Designing a nanobody against bacterial D-aminoacyl-tRNA deacylase

Target, D-aminoacyl-tRNA deacylase: MRVLIQRVRSASVSVYGERIGSIGNGALLFVGFTHRDCEKAVTELASKTVNLRIFPDEQGRLQHSLIDVGGEILAVPQFTLYASTNRGRRPDFTHALAPDQASDLFDKFVFALDRVANRPIATGKFGTDMKVNLENDGPFTVMLAREPTD

Starting nanobody, numbered sequentially along the chain: QVQLQESGGGLVQTGGSLRLSCKASGRIFIQLNMAWSRQAPGKQREFVASIEDIEGKTYYSGSVKGRFTVSRDNAKETVYLQMNDLKPEDSAVYYCAAKYSSTSLENIDKYLYWGRGTQVTVSS

Computed backbone of the complex, before any changes:
Amino acid sequence: MRVLIQRVRSASVSVYGERIGSIGNGALLFVGFTHRDCEKAVTELASKTVNLRIFPDEQGRLQHSLIDVGGEILAVPQFTLYASTNRGRRPDFTHALAPDQASDLFDKFVFALDRVANRPIATGKFGTDMKVNLENDGPFTVMLAREPTD
Amino acid sequence: QVQLQESGGGLVQTGGSLRLSCKASGRIFIQLNMAWSRQAPGKQREFVASIEDIEGKTYYSGSVKGRFTVSRDNAKETVYLQMNDLKPEDSAVYYCAAKYSSTSLENIDKYLYWGRGTQVTVSS
Repeated sequence: MRVLIQRVRSASVSVYGERIGSIGNGALLFVGFTHRDCEKAVTELASKTVNLRIFPDEQGRLQHSLIDVGGEILAVPQFTLYASTNRGRRPDFTHALAPDQASDLFDKFVFALDRVANRPIATGKFGTDMKVNLENDGPFTVMLAREPTD
Repeated sequence: QVQLQESGGGLVQTGGSLRLSCKASGRIFIQLNMAWSRQAPGKQREFVASIEDIEGKTYYSGSVKGRFTVSRDNAKETVYLQMNDLKPEDSAVYYCAAKYSSTSLENIDKYLYWGRGTQVTVSS
């Protein structure tokens, strides 16, 4: 499971020409799942995302989490985080979890974020053509991962 | 947190009607697929009806199809269940549920947000 975190001043997602989610200051998350990802990885990465110190203090040190600053969260499903580019010029997505299983884990990830952040989570729409807009703040981008063991 | 609150349950005669409401708190209601389930004493929880978030497609169990209508009002952040031609076997606690993905909308085990329920009792 991979979570690409972008610190933002604003972000939004539109589907079918309608804006279905938007945030101000906080984080945009792109979330991807691979084969044998488990619910434990979902809950661990939800907690880690919300508690990670990615916001600066008065001295510019990364001291504050999303919880500390009351940051908003936009979670967008992104299976292409598991793209393989090792062969030819066309990305391969065979490592990405099948849509039905991935949608179940995405729902569980958002549910876990909602509980840990103790606030509503804005989302994209799984399995749709999404237009994502953001203003990256920094810029600051980091990827969290929990790859399946065994 | 997303919180769900059902209302509108009560006692009704066979052949009567009731309208259930479920209010969702949390400003993201438009992103939620909504469902109704029910559980009678000593029985398993069963799917009743669901409504999709964006396009509003509706699904019904065979036992309620043609008698019950699910609808939503996005401005009020509320989903409704209109129950007509009620029968004694419709007596149950009715639960509101929600999920983000539009997959498996008739599978009640896939719903993650649940209300506390409202009792519906249909007398002979």

Every structure and binding outcome below came from computation, and none was measured experimentally.

Round 1. Mutant Ser101Thr/Thr103Phe, in CDR3, showed enhanced predicted binding. Thr101 kept serine's hydrogen bonds to target Asp107 and, with its extra methyl group, also packed against that residue, Ser103 and Phe126. Binder Phe103 traded a hydrogen bond to target Ser103 for packing across Pro99, Asp100, Ser103 and Phe126. Burying more surface probably helped, though the credit could not be divided. This mutant became the parent sequence.

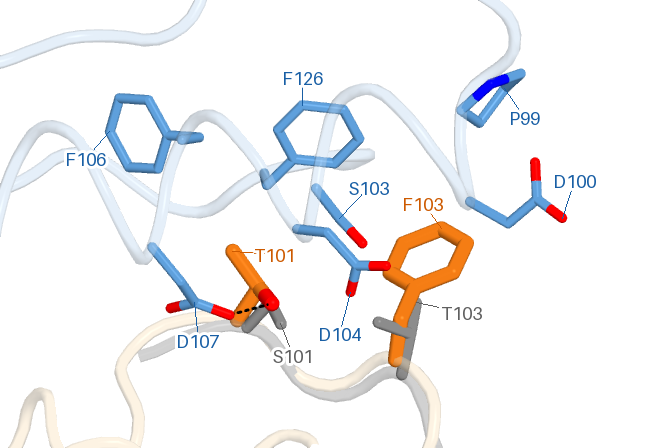
Ser101Thr/Thr103Phe near target Pro99, Ser103, Asp107 and Phe126, with old side chains in gray, new ones in orange and target residues in blue. Each close-up shows one of several predicted models, with close polar atoms joined by dashes; a bond that most other predictions lack is treated as absent in the text.

Round 2. Asn33Trp, in CDR1, was predicted to weaken binding greatly. Both side chains only grazed target Lys125, but binder Ser102 lost its hydrogen bond to that lysine, and binder Ile54 lost contact with target Ile20. The bulky indole may have displaced neighbouring loops.

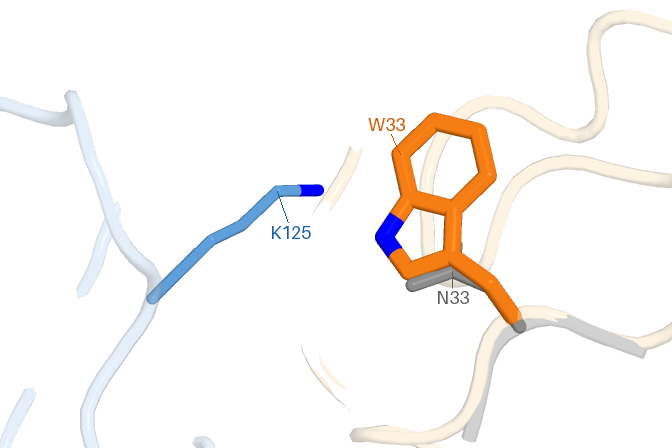
Asn33Trp beside target Lys125.

Round 3. Variant Gly26Tyr/Asp53Lys/Tyr113Phe was modelled as a severely compromised binder. Tyr26 gained packing on target Pro120, but the charge reversal in CDR2 removed Asp53's salt bridge to target Lys125, which paired with binder Glu52 and Glu55 instead. In CDR3, Phe113 lacked the hydroxyl that had bonded to target Asp114. Either loss could have mattered.

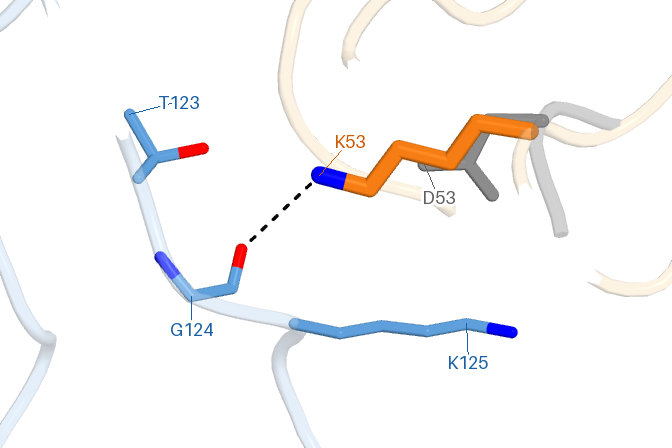
Asp53Lys near target Thr123, Gly124 and Lys125.

Round 4. In terms of predicted binding, Ile28Lys was a step backward from the parent sequence. This CDR1 isoleucine had rested on target Pro120 and Ile121, whereas lysine merely brushed Ile20. A long, charged side chain apparently suited that nonpolar patch poorly.

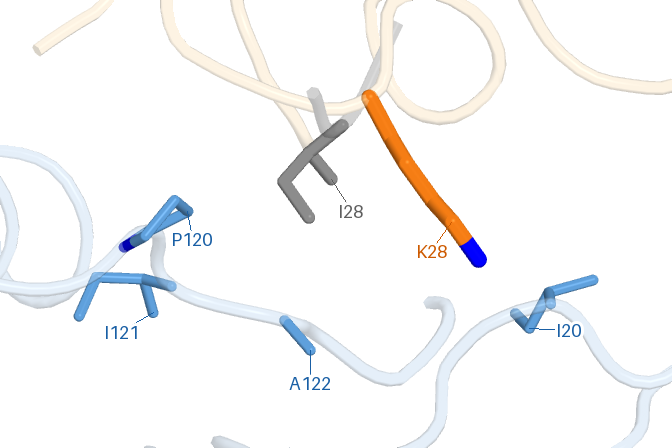
Ile28Lys near target Ile20, Pro120 and Ile121.

Round 5. Mutant Thr101Val had diminished binding in the model. Valine, nearly the same shape as threonine, preserved the packing and the backbone hydrogen bond to target Asp107, but could not make the side-chain bond. This single replacement pointed to the value of a hydroxyl beside that carboxylate.

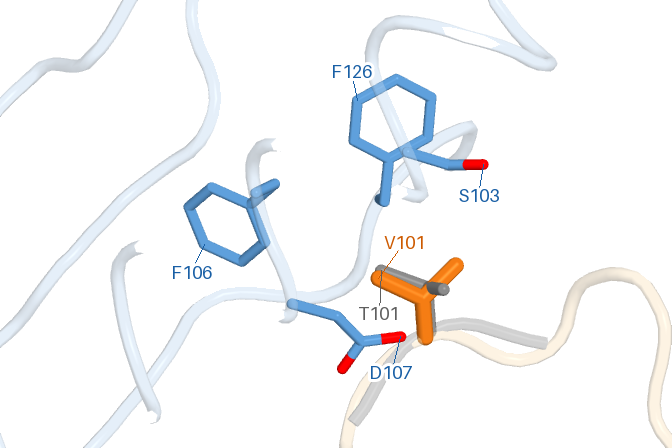
Thr101Val near target Ser103, Asp107 and Phe126.

Round 6. Gln31Asn, in CDR1, improved predicted binding. The shorter amide kept both hydrogen bonds to the backbone of target Ile20 and Thr123, while giving up packing on Ala122. Elsewhere, binder Glu52 gained a salt bridge to target Lys125, and binder Thr101 reached target Phe106. The shorter side chain may have let the surfaces settle closer. This variant became the parent sequence.

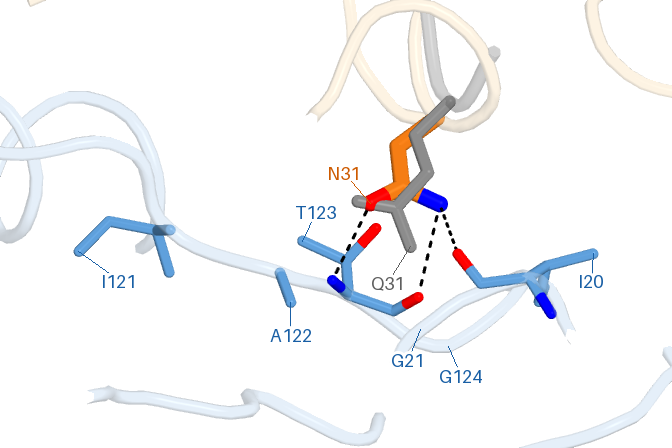
Gln31Asn near target Ile20, Ala122 and Thr123.

Round 7. Variant Phe103Leu/Lys110Tyr/Leu112His behaved as a much poorer binder in the prediction. In the parent sequence, these CDR3 residues had respectively covered the patch around target Phe126, formed a salt bridge with Asp104, and packed against Asp107, Lys108 and Phe111. The variant could not be placed reliably on the target, so its contacts offered no explanation.

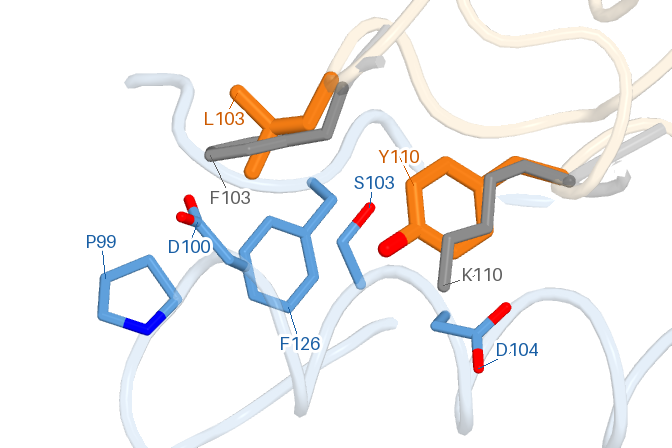
Phe103Leu/Lys110Tyr with target Pro99, Asp104 and Phe126.

Round 8. For predicted binding, Glu55Lys/Tyr100Phe was neither a gain nor a loss. In CDR2, lysine leaned on target Tyr16 just as glutamate had. In CDR3, Phe100 retained tyrosine's packing on target Val110 and Thr123 and its backbone bond to Asp107. Neither the charge at 55 nor the hydroxyl at 100 seemed essential, and the parent sequence stayed.

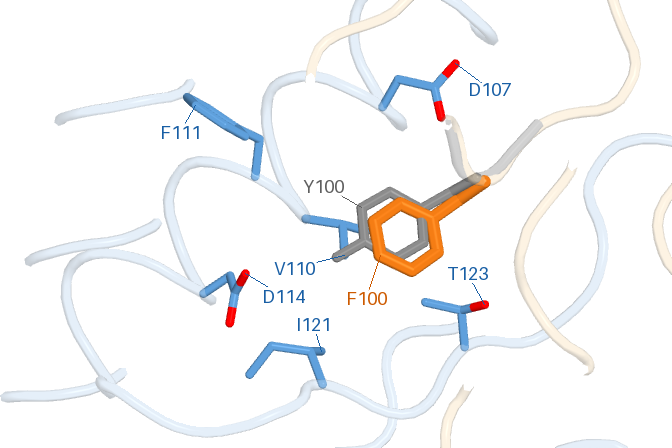
Tyr100Phe near target Asp107, Val110 and Thr123.

Round 9. Mutant Arg27Phe/Ser102Asn/Phe103Trp roughly preserved predicted binding. Binder position 27 made no lasting contact in either form. Asn102 lost serine's hydrogen bond to target Lys125, while Trp103 covered phenylalanine's patch, extended to target Gly127 and hydrogen-bonded to Asp100. Gains and losses may have cancelled, and none of these replacements was kept.

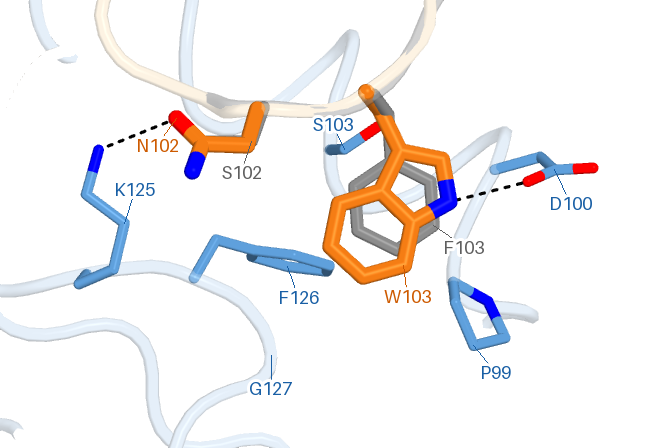
Ser102Asn/Phe103Trp near target Asp100, Lys125, Phe126 and Gly127.

Round 10. Asp53Glu had no appreciable effect on computed binding. The longer acid maintained the salt bridge to target Lys125 and added packing against it. Together with round 3, this suggested that charge mattered more than length here. Asp53 stayed.

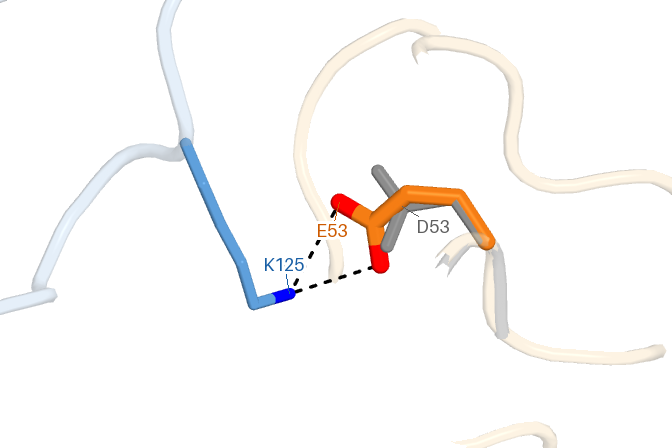
Asp53Glu beside target Lys125.

Round 11. Variant Ile28Thr/Gly56Arg/Ser104Asn emerged as an improved binder in the model. Threonine, branched like isoleucine but smaller, packed on target Pro120 and Ile121, whereas isoleucine in the parent sequence reached only Pro120. Arg56 in CDR2, like the glycine before it, made no stable contact, and Asn104 in CDR3 only skimmed target Asp104. Thr28 offered the most visible explanation but was not tested alone. All three entered the parent sequence.

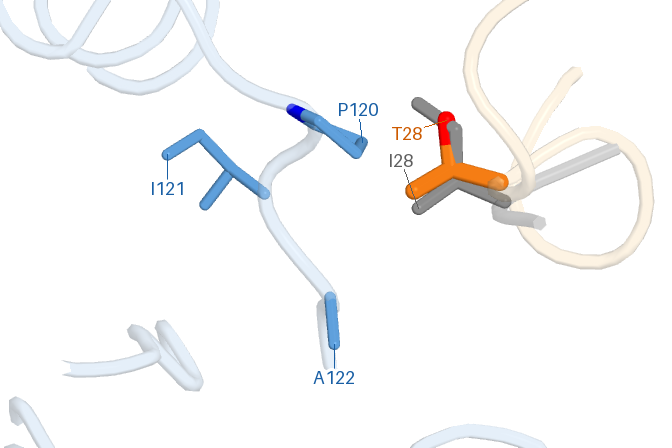
Ile28Thr near target Pro120, Ile121 and Ala122.

Round 12. Asn31Arg/Arg56Gly/Phe103Arg was a predicted step backward. Arg31 made new hydrogen bonds but lost asparagine's bonds to the backbone of target Ile20 and Thr123, and brought positive charge close to target Lys125. Binder position 56 still made no steady contact. Arg103 kept most of phenylalanine's packing and formed a salt bridge with target Asp100, yet that did not rescue the combination.

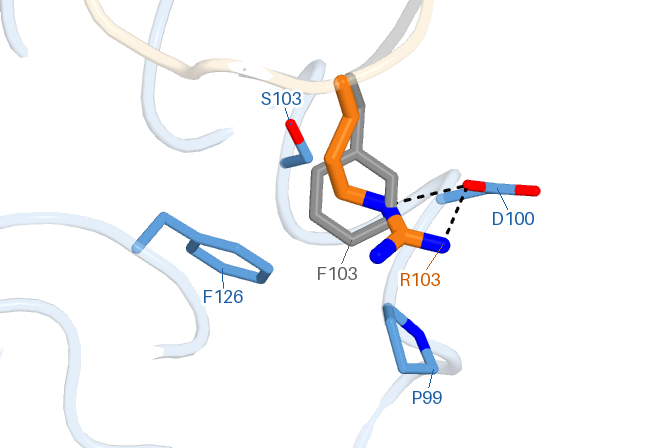
Phe103Arg near target Pro99, Asp100, Ser103 and Phe126.

Round 13. Mutant Tyr100Glu/Thr101Ser showed sharply diminished predicted binding. Glu100 placed a negative charge beside target Asp107 and lost both the backbone bond to it and the packing on Thr123. Ser101 kept its hydrogen bonds but no longer packed on target Phe106, Asp107 or Phe126. Repulsion and a looser fit probably both contributed.

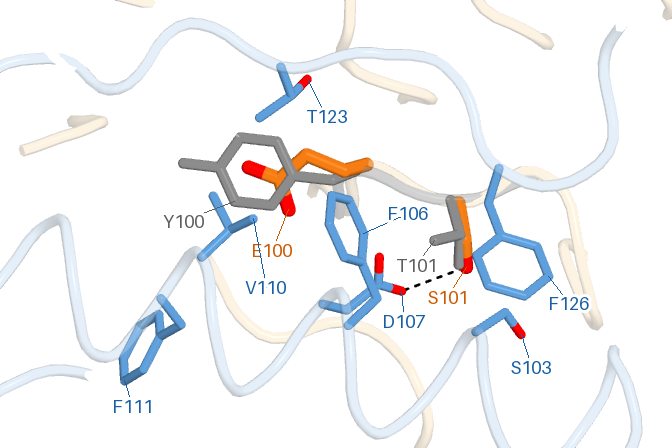
Tyr100Glu/Thr101Ser near target Phe106, Asp107, Val110 and Phe126.

Round 14. Ile54Gln/Lys110Tyr weakened modelled binding substantially. Ile54, in CDR2, had nestled among target Val15, Tyr16, Ile20 and Lys125, and the polar glutamine retained only Ile20. Binder Tyr110 still touched target Asp104 but could not form lysine's salt bridge. A hydrophobic anchor and a charge pair were thus lost together.

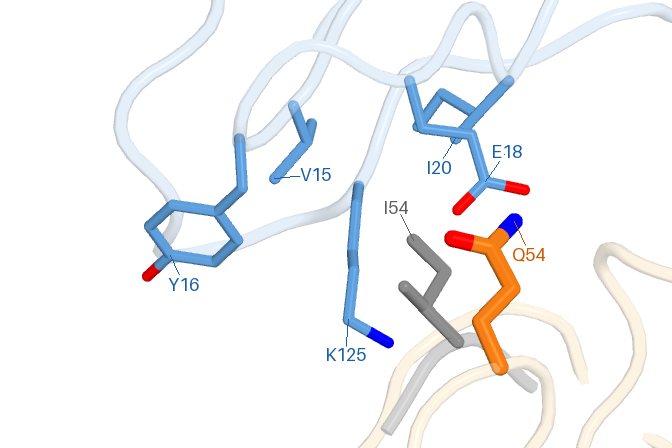
Ile54Gln near target Val15, Tyr16, Ile20 and Lys125.

Round 15. Variant Tyr100Gln/Thr101His was predicted to be a badly compromised binder. Gln100 still packed on target Val110 and Thr123 but lost the backbone bond to Asp107. His101 hydrogen-bonded to target Ser103, Asp104 and Asp107, while losing its own backbone bond and threonine's contacts with Phe106 and Phe126. New polar contacts apparently could not make up for the original close fit.

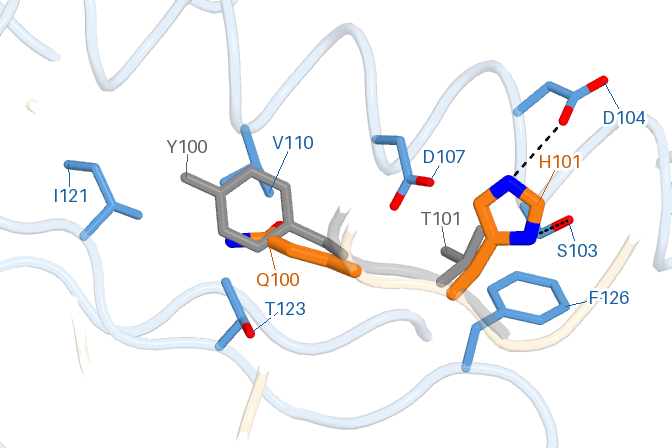
Tyr100Gln/Thr101His near target Ser103, Asp104, Asp107 and Val110.

Round 16. In terms of computed binding, Ile54Phe fell behind the parent sequence. The ring kept contact with target Tyr16, Ile20 and Lys125 but exchanged nonpolar Val15 for charged Glu18. Hydrophobicity alone seemed insufficient, and isoleucine's shape probably fitted better.

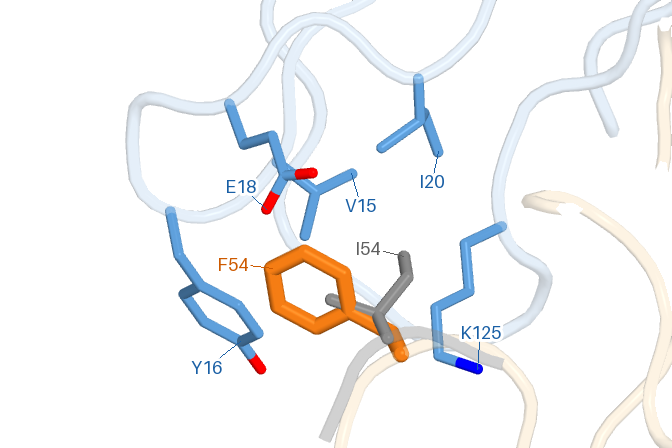
Ile54Phe near target Val15, Tyr16, Glu18 and Ile20.

Round 17. Mutant Ile54Pro/Lys110Phe had greatly diminished predicted binding. Of isoleucine's four target partners, proline reached only Ile20, and its ring may also have constrained CDR2. Binder Phe110 touched target Asp104 without a salt bridge. As in round 14, the two losses could not be separated.

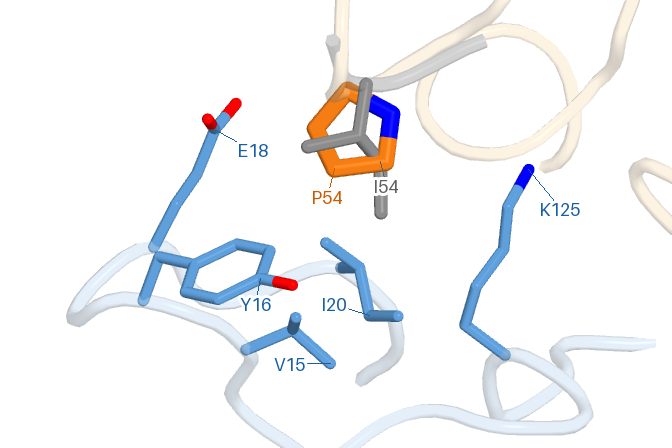
Ile54Pro near target Val15, Tyr16, Ile20 and Lys125.

The best design was the parent sequence from round 11, carrying Ile28Thr/Gln31Asn/Gly56Arg/Ser101Thr/Thr103Phe/Ser104Asn. Its interface was modelled with confidence, and its predicted binding was far better than that of the starting nanobody.

Final sequence: QVQLQESGGGLVQTGGSLRLSCKASGRTFINLNMAWSRQAPGKQREFVASIEDIERKTYYSGSVKGRFTVSRDNAKETVYLQMNDLKPEDSAVYYCAAKYTSFNLENIDKYLYWGRGTQVTVSS

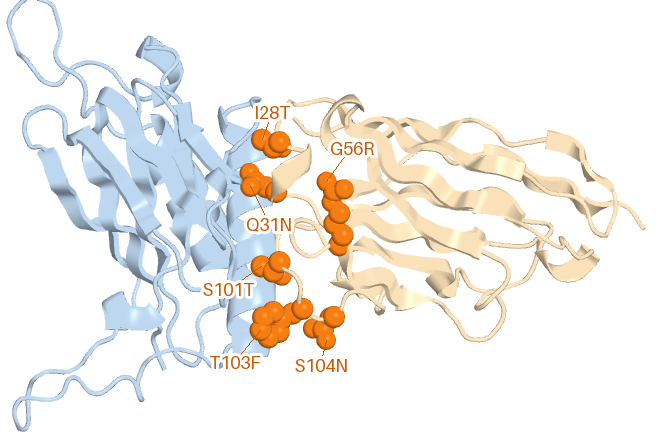
The final complex, with the target in pale blue, the binder in pale orange and side chains that differ from the start as orange spheres.

Along the target helix carrying Asp107, the predictions favored a closely fitted CDR3. Binder position 101 did best with threonine, which supplied both a hydroxyl for Asp107 and a methyl for packing. Aromatic residues suited position 100, against target Val110 and Thr123, and position 103, against target Pro99 and Phe126. Binder Lys110 paired with target Asp104, while Leu112 and Tyr113 covered target Phe111 and Tyr113 bonded to Asp114, although these three were only ever replaced in combinations.

On the neighbouring loops and strands, the predictions favored a compact, branched residue at binder position 28 against target Pro120, and asparagine at 31 to bond with the target backbone. In CDR2 they favored either acid at 53 for target Lys125, and isoleucine at 54 against target Val15, Tyr16 and Ile20.

The models argued against tryptophan at binder position 33, lysine at 28, valine at 101 and phenylalanine at 54. With less certainty, since these came in combinations, they also disfavored positive charge at 31 or 53 near target Lys125, an acid at 100 beside target Asp107, and aromatic residues in place of binder Lys110.